Nanobody substitutions against a Prevotella intermedia DRBM domain-containing protein

Target, the DRBM domain-containing protein from Prevotella intermedia (possibly one domain of it): MGNPIIRLGELTQRYYGKNIETEVVGQTGPDHCPEIKVRITMPNGEYEEATGSNKKVAKQKAAERLLKRFQDILFDRE

Starting binder, a 122-residue nanobody (VHH): QVQLQESGGGLVQPGGSLRLSCSASGSSGPINIFGWYRQALGKQRELVANIMANGEALYIDSVKGRFTISRDNAKNMVYLQMNSLKPEDTAVYFCNAVTLILSGRRRSENYWGQGTQVTVSS

This is the structural model for those sequences.
Amino acid sequence: MGNPIIRLGELTQRYYGKNIETEVVGQTGPDHCPEIKVRITMPNGEYEEATGSNKKVAKQKAAERLLKRFQDILFDRE
Amino acid sequence: QVQLQESGGGLVQPGGSLRLSCSASGSSGPINIFGWYRQALGKQRELVANIMANGEALYIDSVKGRFTISRDNAKNMVYLQMNSLKPEDTAVYFCNAVTLILSGRRRSENYWGQGTQVTVSS
């Protein structure tokens, strides 16, 4: 599987000619155990959100969800 | 619904050149993949070249070095420059566009033009 953020960036550049956009859209919980919510938006406006213990973990989960959508299309073609 | 309109076909002598163009309309964003396919009389439609949104292109071996695919993302246009044409390049050439749908029922959608005739004959 490799790094999902890097792989998603590669596919997004290839198929859309632009980069993904990432933003923190929420943070809850105490400072020593935060829950961070991240949104990744594709150039056509479609997006995924995920939470994690830090921005990187949340971003990786959101990227994995978007990658699965690509894989479902690319491998299950027609 | 994406609609495709080809132009640029015609009759040309061996060694000659033609430039095919295809415009896409009705798309809410850039086309993810443009392609050119061809179908010779009595044969199945075959890929000639395709091009990704980042400009990365793929060609079948028989046209490498002679054909160049390009695209203009702002205009939703794709082109096929065909040089050093040979009689075996004679076919109807079809524009193809692929859009990816990542939400709901995830799928690719394929759209096809009506085709434009290219004839290479002395």
């Amino acid at each position: 599987m490799g790094n999902p953020i890097i792989r998603l960036g590669e596919l997004t550049q290839r198929y859309y000619g632009k980069n993904i956009e990432t933003e923190v859209v929420g943070q809850t919980g105490p400072d020593h155990c935060p829950e961070i919510k991240v949104r990744i938006t594709m150039p056509n406006g479609e997006y995924e959100e995920a939470t994690g213990s830090n921005k990187k973990v949340a971003k990786q989960k959101a990227a994995e969800r978007l990658l699965k959508r690509f894989q479902d299309i690319l491998f299950d073609r027609e | 619904q994406v609609q495709l309109q080809e132009s640029g076909g015609g009759l040309v002598q061996p060694g000659g050149s033609l430039r095919l163009s295809c415009s896409a309309s009705g798309s809410s964003g850039p086309i993810n993949i443009f392609g050119w396919y061809r179908q010779a009389l009595g044969k199945q439609r075959e890929l000639v070249a395709n091009i990704m949104a980042n400009g990365e292109a793929l060609y079948i071996d028989s046209v490498k070095g002679r054909f160049t695919i390009s695209r203009d993302n702002a205009k939703n246009m794709v082109y096929l420059q065909m040089n050093s044409l040979k009689p075996e390049d004679t076919a109807v050439y079809f524009c193809n566009a692929v859009t990816l749908i990542l939400s709901g029922r995830r799928r690719s959608e394929n759209y096809w033009g009506q085709g434009t005739q290219v004839t290479v004959s002395s």

The site spans two helical stretches of the target, Q13 to Y16 and the region around R69, F70, D72 and I73, along with the strand residues M42 and E46. The nanobody's CDR1 and CDR2 sit against the first stretch, where binder N32 hydrogen-bonds to the backbone of target Y15 and binder E56 forms a salt bridge with target R14. CDR3 covers the second stretch and the strands, and also reaches target Y15. Numbering is sequential along each chain and follows no antibody scheme.

All structures and outcomes here are computed, with binding judged by scoring modelled interfaces, and nothing is measured. Each round changes the incumbent, the best design so far, and is compared with it.

Round 1. R107N replaces a CDR3 arginine that only grazes target I73. Predicted affinity decreases, and the starting design remains the incumbent. The variant cannot be placed on the target with confidence, and the loss of so faint a contact does not explain why.

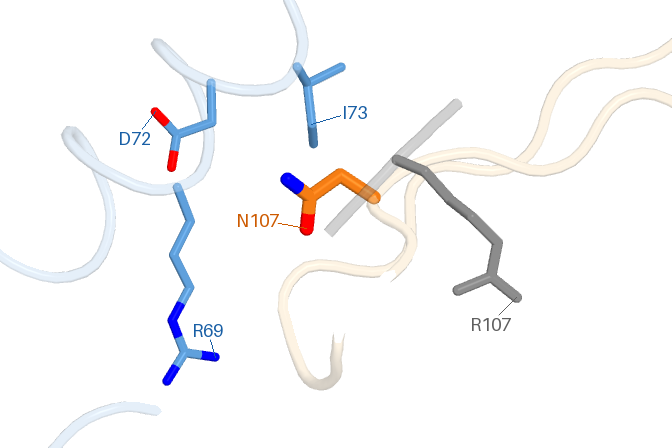
Binder R107N near target R69, D72 and I73, with the old side chain in gray, the new one in orange and target residues in blue. Dashes in these pictures mark polar contacts in a single prediction; the discussion ignores those that don't recur across predictions.

Round 2. I33G/L100V trims two hydrophobic side chains: I33 in CDR1 packs on target Y15, and L100 in CDR3 lies against target Y15 and I73. The pair is predicted to bind far worse and is dropped. No reliable pose emerges. Stripping nonpolar surface from around the same tyrosine is a plausible cause, though this round cannot divide the blame.

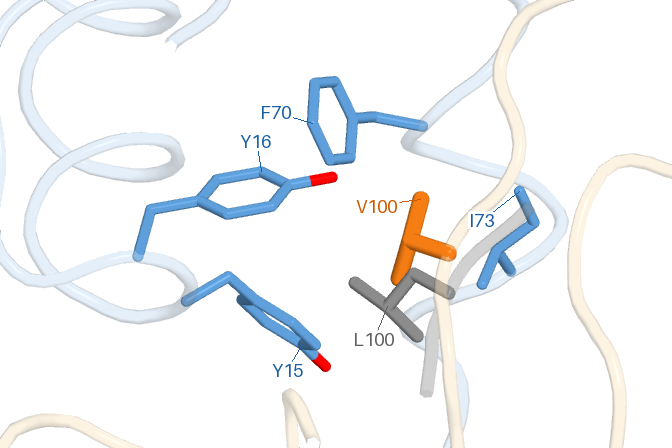
Binder L100V with target Y15, Y16, F70 and I73.

Round 3. M52T/R106S changes CDR2 and CDR3 together. M52 rests on target R14 and Y15, while R106 packs on target R69 and I73 and forms a salt bridge with target D72, its positive charge close to that of R69. The variant is superior by the score and becomes the incumbent. T52 keeps the packing and adds a hydrogen bond to the backbone of target R14. S106 also keeps its packing, shedding both the salt bridge and the like-charge pairing, while binder L102 stops packing on target E46 and I73. The new bond, relief of repulsion or both may account for the gain.

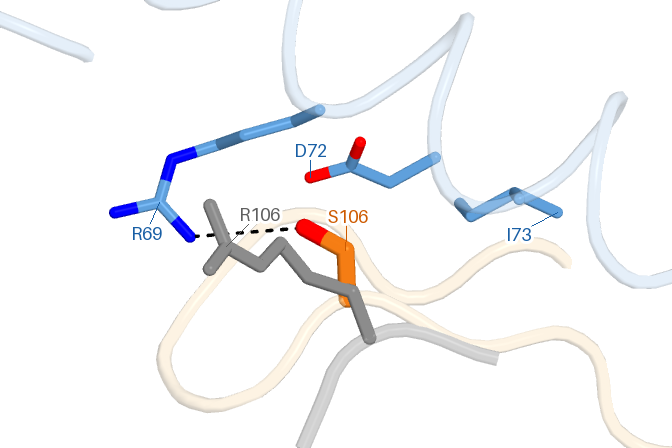
Binder R106S with target R69, D72 and I73.

Round 4. V98D/S103K puts two charges into CDR3. V98 has no steady contact with the target, whereas S103 hydrogen-bonds to target E46 through both backbone and side chain. Predicted affinity decreases sharply, so neither is kept. The model finds no convincing pose. Lysine might seem to suit a glutamate, but it cannot reproduce serine's short hydroxyl bond, and aspartate at 98 could separately unsettle the base of the loop.

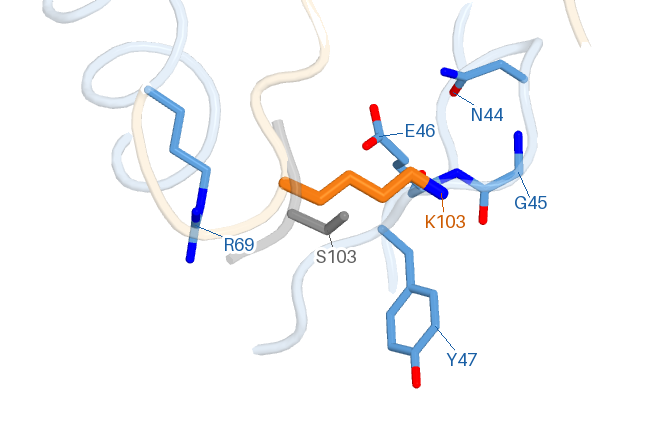
Binder S103K, with the variant laid onto the earlier design's pose, near target N44, E46, Y47 and R69.

Round 5. I33A shortens the CDR1 side chain that packs on target Y15. It is far inferior by the score, and I33 stays. A33 loses the tyrosine and merely brushes target F75. Binder P30 now meets target Y16, but binder L102 and S103 lose their hydrogen bonds to target E46. Such distant changes suggest that I33 helps seat the whole nanobody.

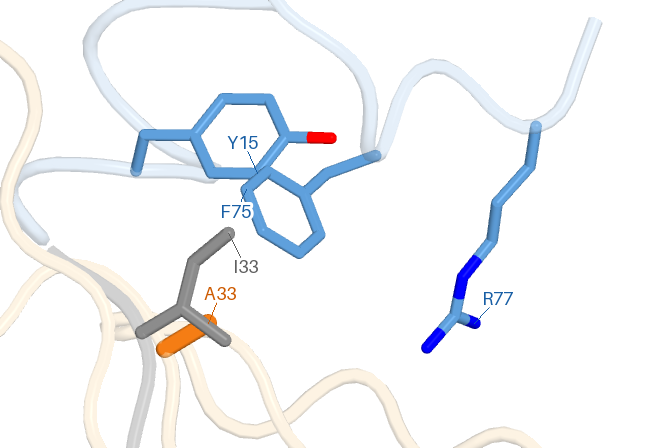
Binder I33A with target Y15, F75 and R77.

Round 6. N54G removes a CDR2 side chain that lies on target Q13 and R14, at a position that also makes a backbone-to-backbone hydrogen bond with R14. The design is predicted to bind better and takes over as incumbent. G54 retains that bond, although neighboring binder A53 loses its own bond to target R14 and its packing on target Y15. The contacts do not explain the gain; glycine may allow a backbone turn that strains other residues.

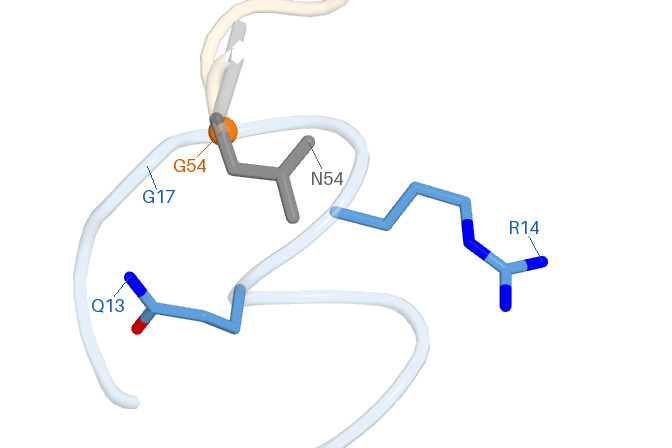
Binder N54G beside target Q13, R14 and G17.

Round 7. L100V, now on its own, shortens a leucine that in the incumbent contacts target Y15, F70 and I73. Predicted affinity decreases steeply and the leucine is retained. V100 makes only glancing contact with target Y16, N44 and I73. Valine, which branches close to the backbone, probably lacks the reach to fill this hydrophobic space between the helices.

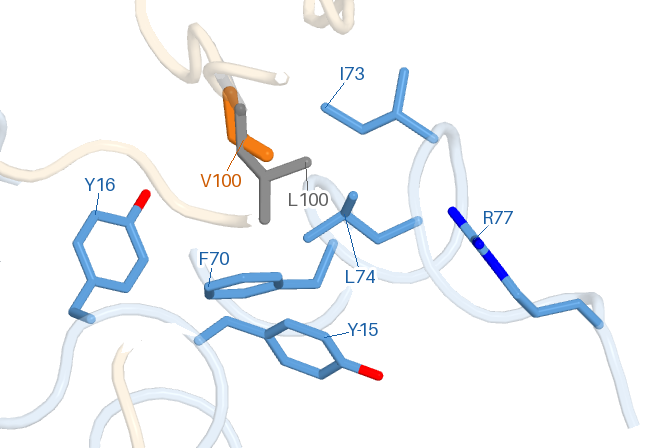
Binder L100V among target Y15, Y16, F70, I73 and L74.

Round 8. G54Q/S106I enlarges two small residues: G54, bonded to the backbone of target R14, and S106, which sits on target R69 and I73. The result is far inferior by the score and is discarded. With no dependable pose, the cause is uncertain. Glutamine may restrict the CDR2 turn, or branched isoleucine may crowd the target helix.

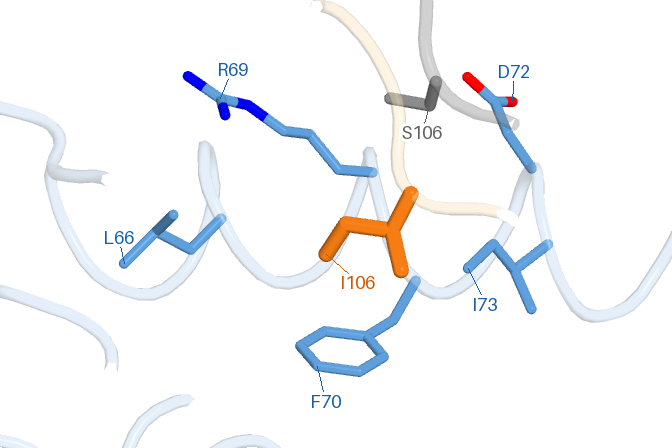
Binder S106I with target R69, F70, D72 and I73.

Round 9. T52N/S106F replaces the threonine that packs on target R14 and Y15 and bonds to the R14 backbone, along with the serine against target R69 and I73. This variant is predicted to bind much worse, leaving the incumbent in place. Again the complex cannot be modelled confidently. Asparagine lacks threonine's methyl group and offers a different bonding geometry, and a rigid ring may fit poorly at 106, but neither effect is isolated.

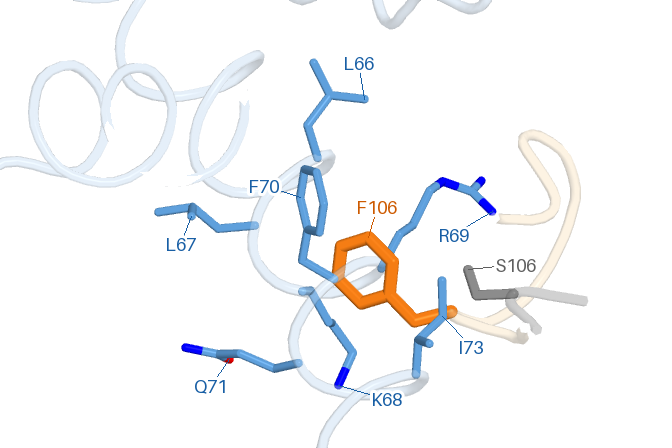
Binder S106F, with the variant laid onto the earlier design's pose, near target L66, R69, F70 and I73.

Round 10. G29F adds an aromatic ring at a CDR1 position with no steady target contact. Predicted affinity increases, and F29 is carried forward. The ring packs on N44 in a target loop, with no other contact changes. It likely helps by extending the interface onto unused surface.

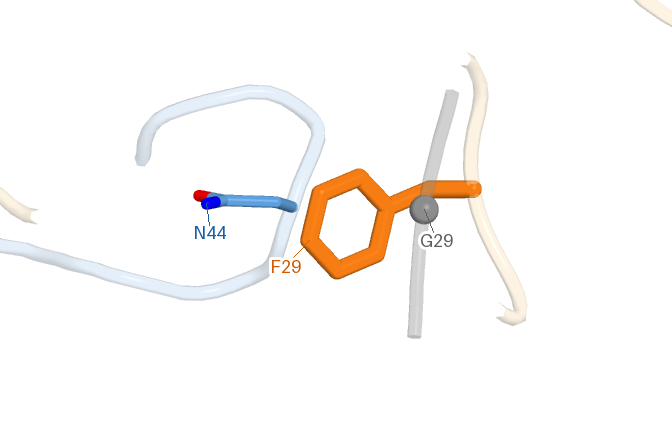
Binder G29F with target N44.

Round 11. G54L/R107V alters the glycine bonded to the backbone of target R14 and the arginine that skims target I73. The pair is inferior by the score and is set aside. L54 keeps the bond and packs on target Q13 and R14, binder A53 regains its backbone bond to target R14, and V107 still just skims the target. These added contacts do not account for a decline, which could come from loop conformation at either position.

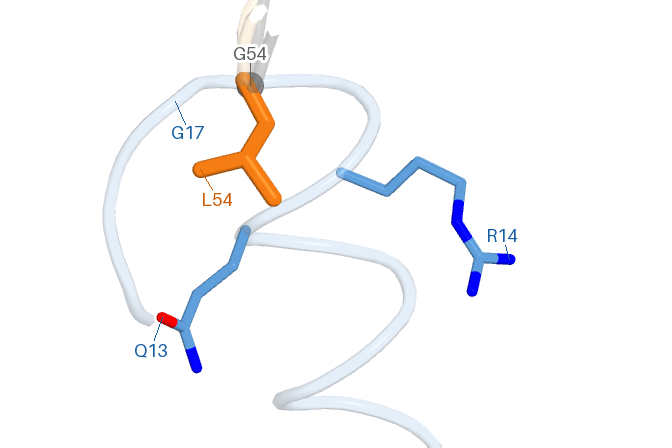
Binder G54L beside target Q13, R14 and G17.

Round 12. I33Y/G104K enlarges the isoleucine on target Y15 and a CDR3 glycine in light contact with target R69. The design is predicted to bind far worse, and both substitutions are dropped. Y33 still packs on target Y15, but K104 has no steady partner. Binder L102 gains packing on target I73 and binder S106 bonds to the backbone of target R69, while binder S103 loses both bonds to target E46. CDR3 seems to shift, perhaps pushed by the larger ring or by a lysine near the target's arginine.

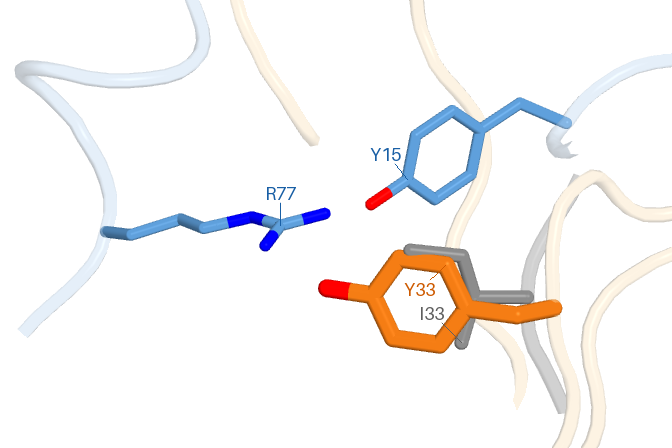
Binder I33Y with target Y15 and R77.

Round 13. G54K/L102F changes the CDR2 glycine bonded to target R14 and a CDR3 leucine that packs on target M42, R69 and F70, with backbone bonds to target E46 and R69. Predicted affinity decreases greatly, and the incumbent stands. K54 keeps its bond and packs on target Q13 and R14, and binder N32 and A53 gain contacts nearby. F102 spreads across target Y16, E46, L66, R69, F70 and I73, but loses M42 and the bond to E46; binder S103 loses its side-chain bond to that glutamate too. The ring may pry CDR3 off the strand, or lysine may be unwelcome beside target R14.

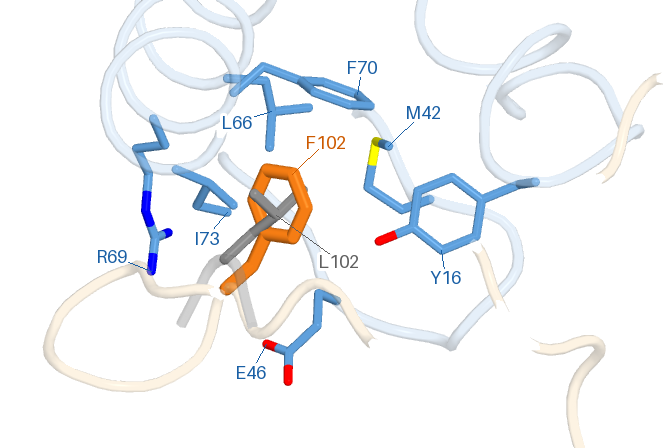
Binder L102F among target Y16, M42, E46, L66, R69, F70 and I73.

Round 14. L100F/S106A changes the leucine, currently against target Y15 and I73, and the serine on target R69 and I73. The variant is predicted to bind better and becomes the incumbent. F100 touches target F70 as well as Y15 and I73, and A106 preserves the serine's packing. The ring plausibly fills the hydrophobic space more fully, and alanine suits a contact that needs no hydroxyl, so either may contribute.

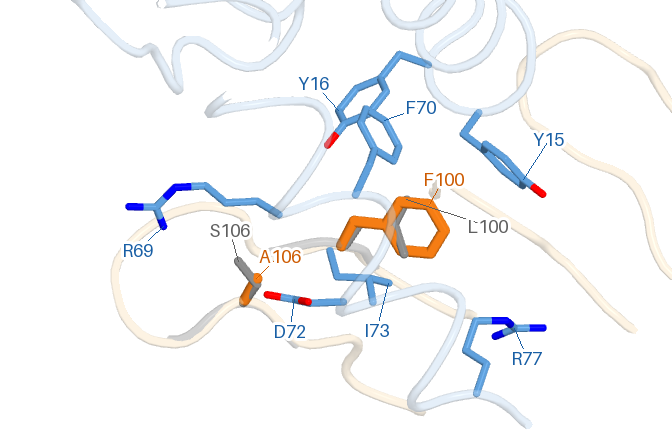
Binder L100F/S106A with target Y15, R69, F70 and I73.

Round 15. F29H swaps the CDR1 ring that now lies on target P43 and N44. The two designs are about level by the score, and F29 stays. H29 packs on target N44 and hydrogen-bonds to its backbone but no longer packs on P43. The polar bond may roughly offset the lost nonpolar contact.

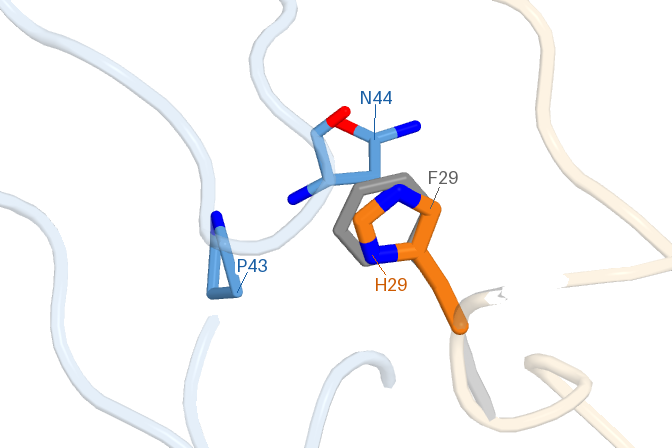
Binder F29H with target P43 and N44.

Round 16. A53D introduces a charge at the CDR2 alanine that packs on target Y16. It is predicted to bind far worse and is not adopted. D53 lies against target Y15 and Y16 and forms no salt bridge. Partly burying an unpaired carboxylate among aromatic rings is the likely cost.

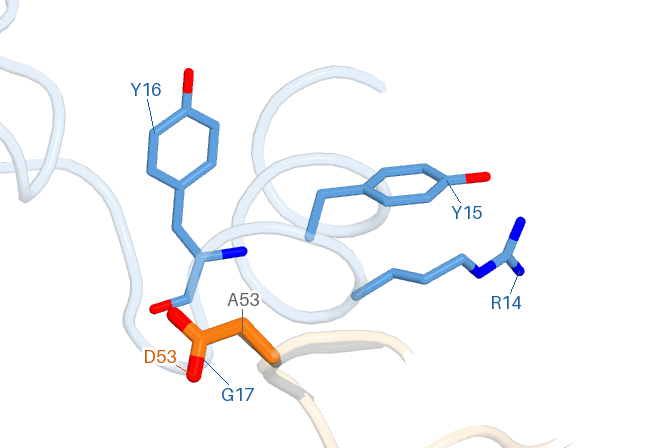
Binder A53D with target R14, Y15, Y16 and G17.

The best design is the incumbent from round 14, carrying G29F/M52T/N54G/L100F/R106A. Its modelled interface is confident, and it is predicted to bind far better than the starting nanobody.

Final design: QVQLQESGGGLVQPGGSLRLSCSASGSSFPINIFGWYRQALGKQRELVANITAGGEALYIDSVKGRFTISRDNAKNMVYLQMNSLKPEDTAVYFCNAVTFILSGRARSENYWGQGTQVTVSS

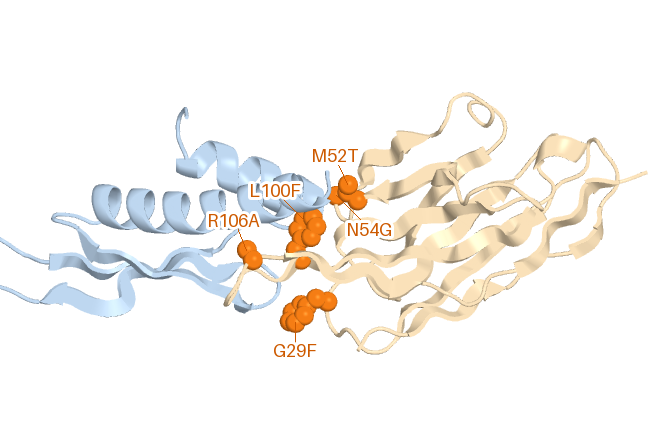
The whole final complex, with the target in pale blue, the binder in pale orange and the side chains that differ from the start as orange spheres.

The predictions favor a hydrophobic center on target Y15, F70 and I73, supplied by isoleucine at binder 33 and phenylalanine or leucine at 100. Alanine at 33 and valine at 100 are each very costly alone. In CDR3, they favor keeping L102 against target M42, R69 and I73, with L102 and S103 hydrogen-bonded to target E46 and G104 bonded through its backbone to target R69. Every variant seen to lose bonds to target E46 is predicted to bind far worse. Serine or alanine suits binder 106, and the salt bridge to target D72 appears dispensable.

Along target R14 to Y16, the predictions favor a compact CDR2 with T52, an uncharged A53 and G54, flanked by the N32 hydrogen bond and the E56 salt bridge present from the start. A ring at binder 29, phenylalanine or histidine, picks up the target loop at N44. They disfavor aspartate at binder 53 and replacing binder R107, despite its slight contact. Larger residues at binder 54, 102, 103 and 104, and isoleucine or phenylalanine at 106, also warrant caution, although these come only from paired substitutions.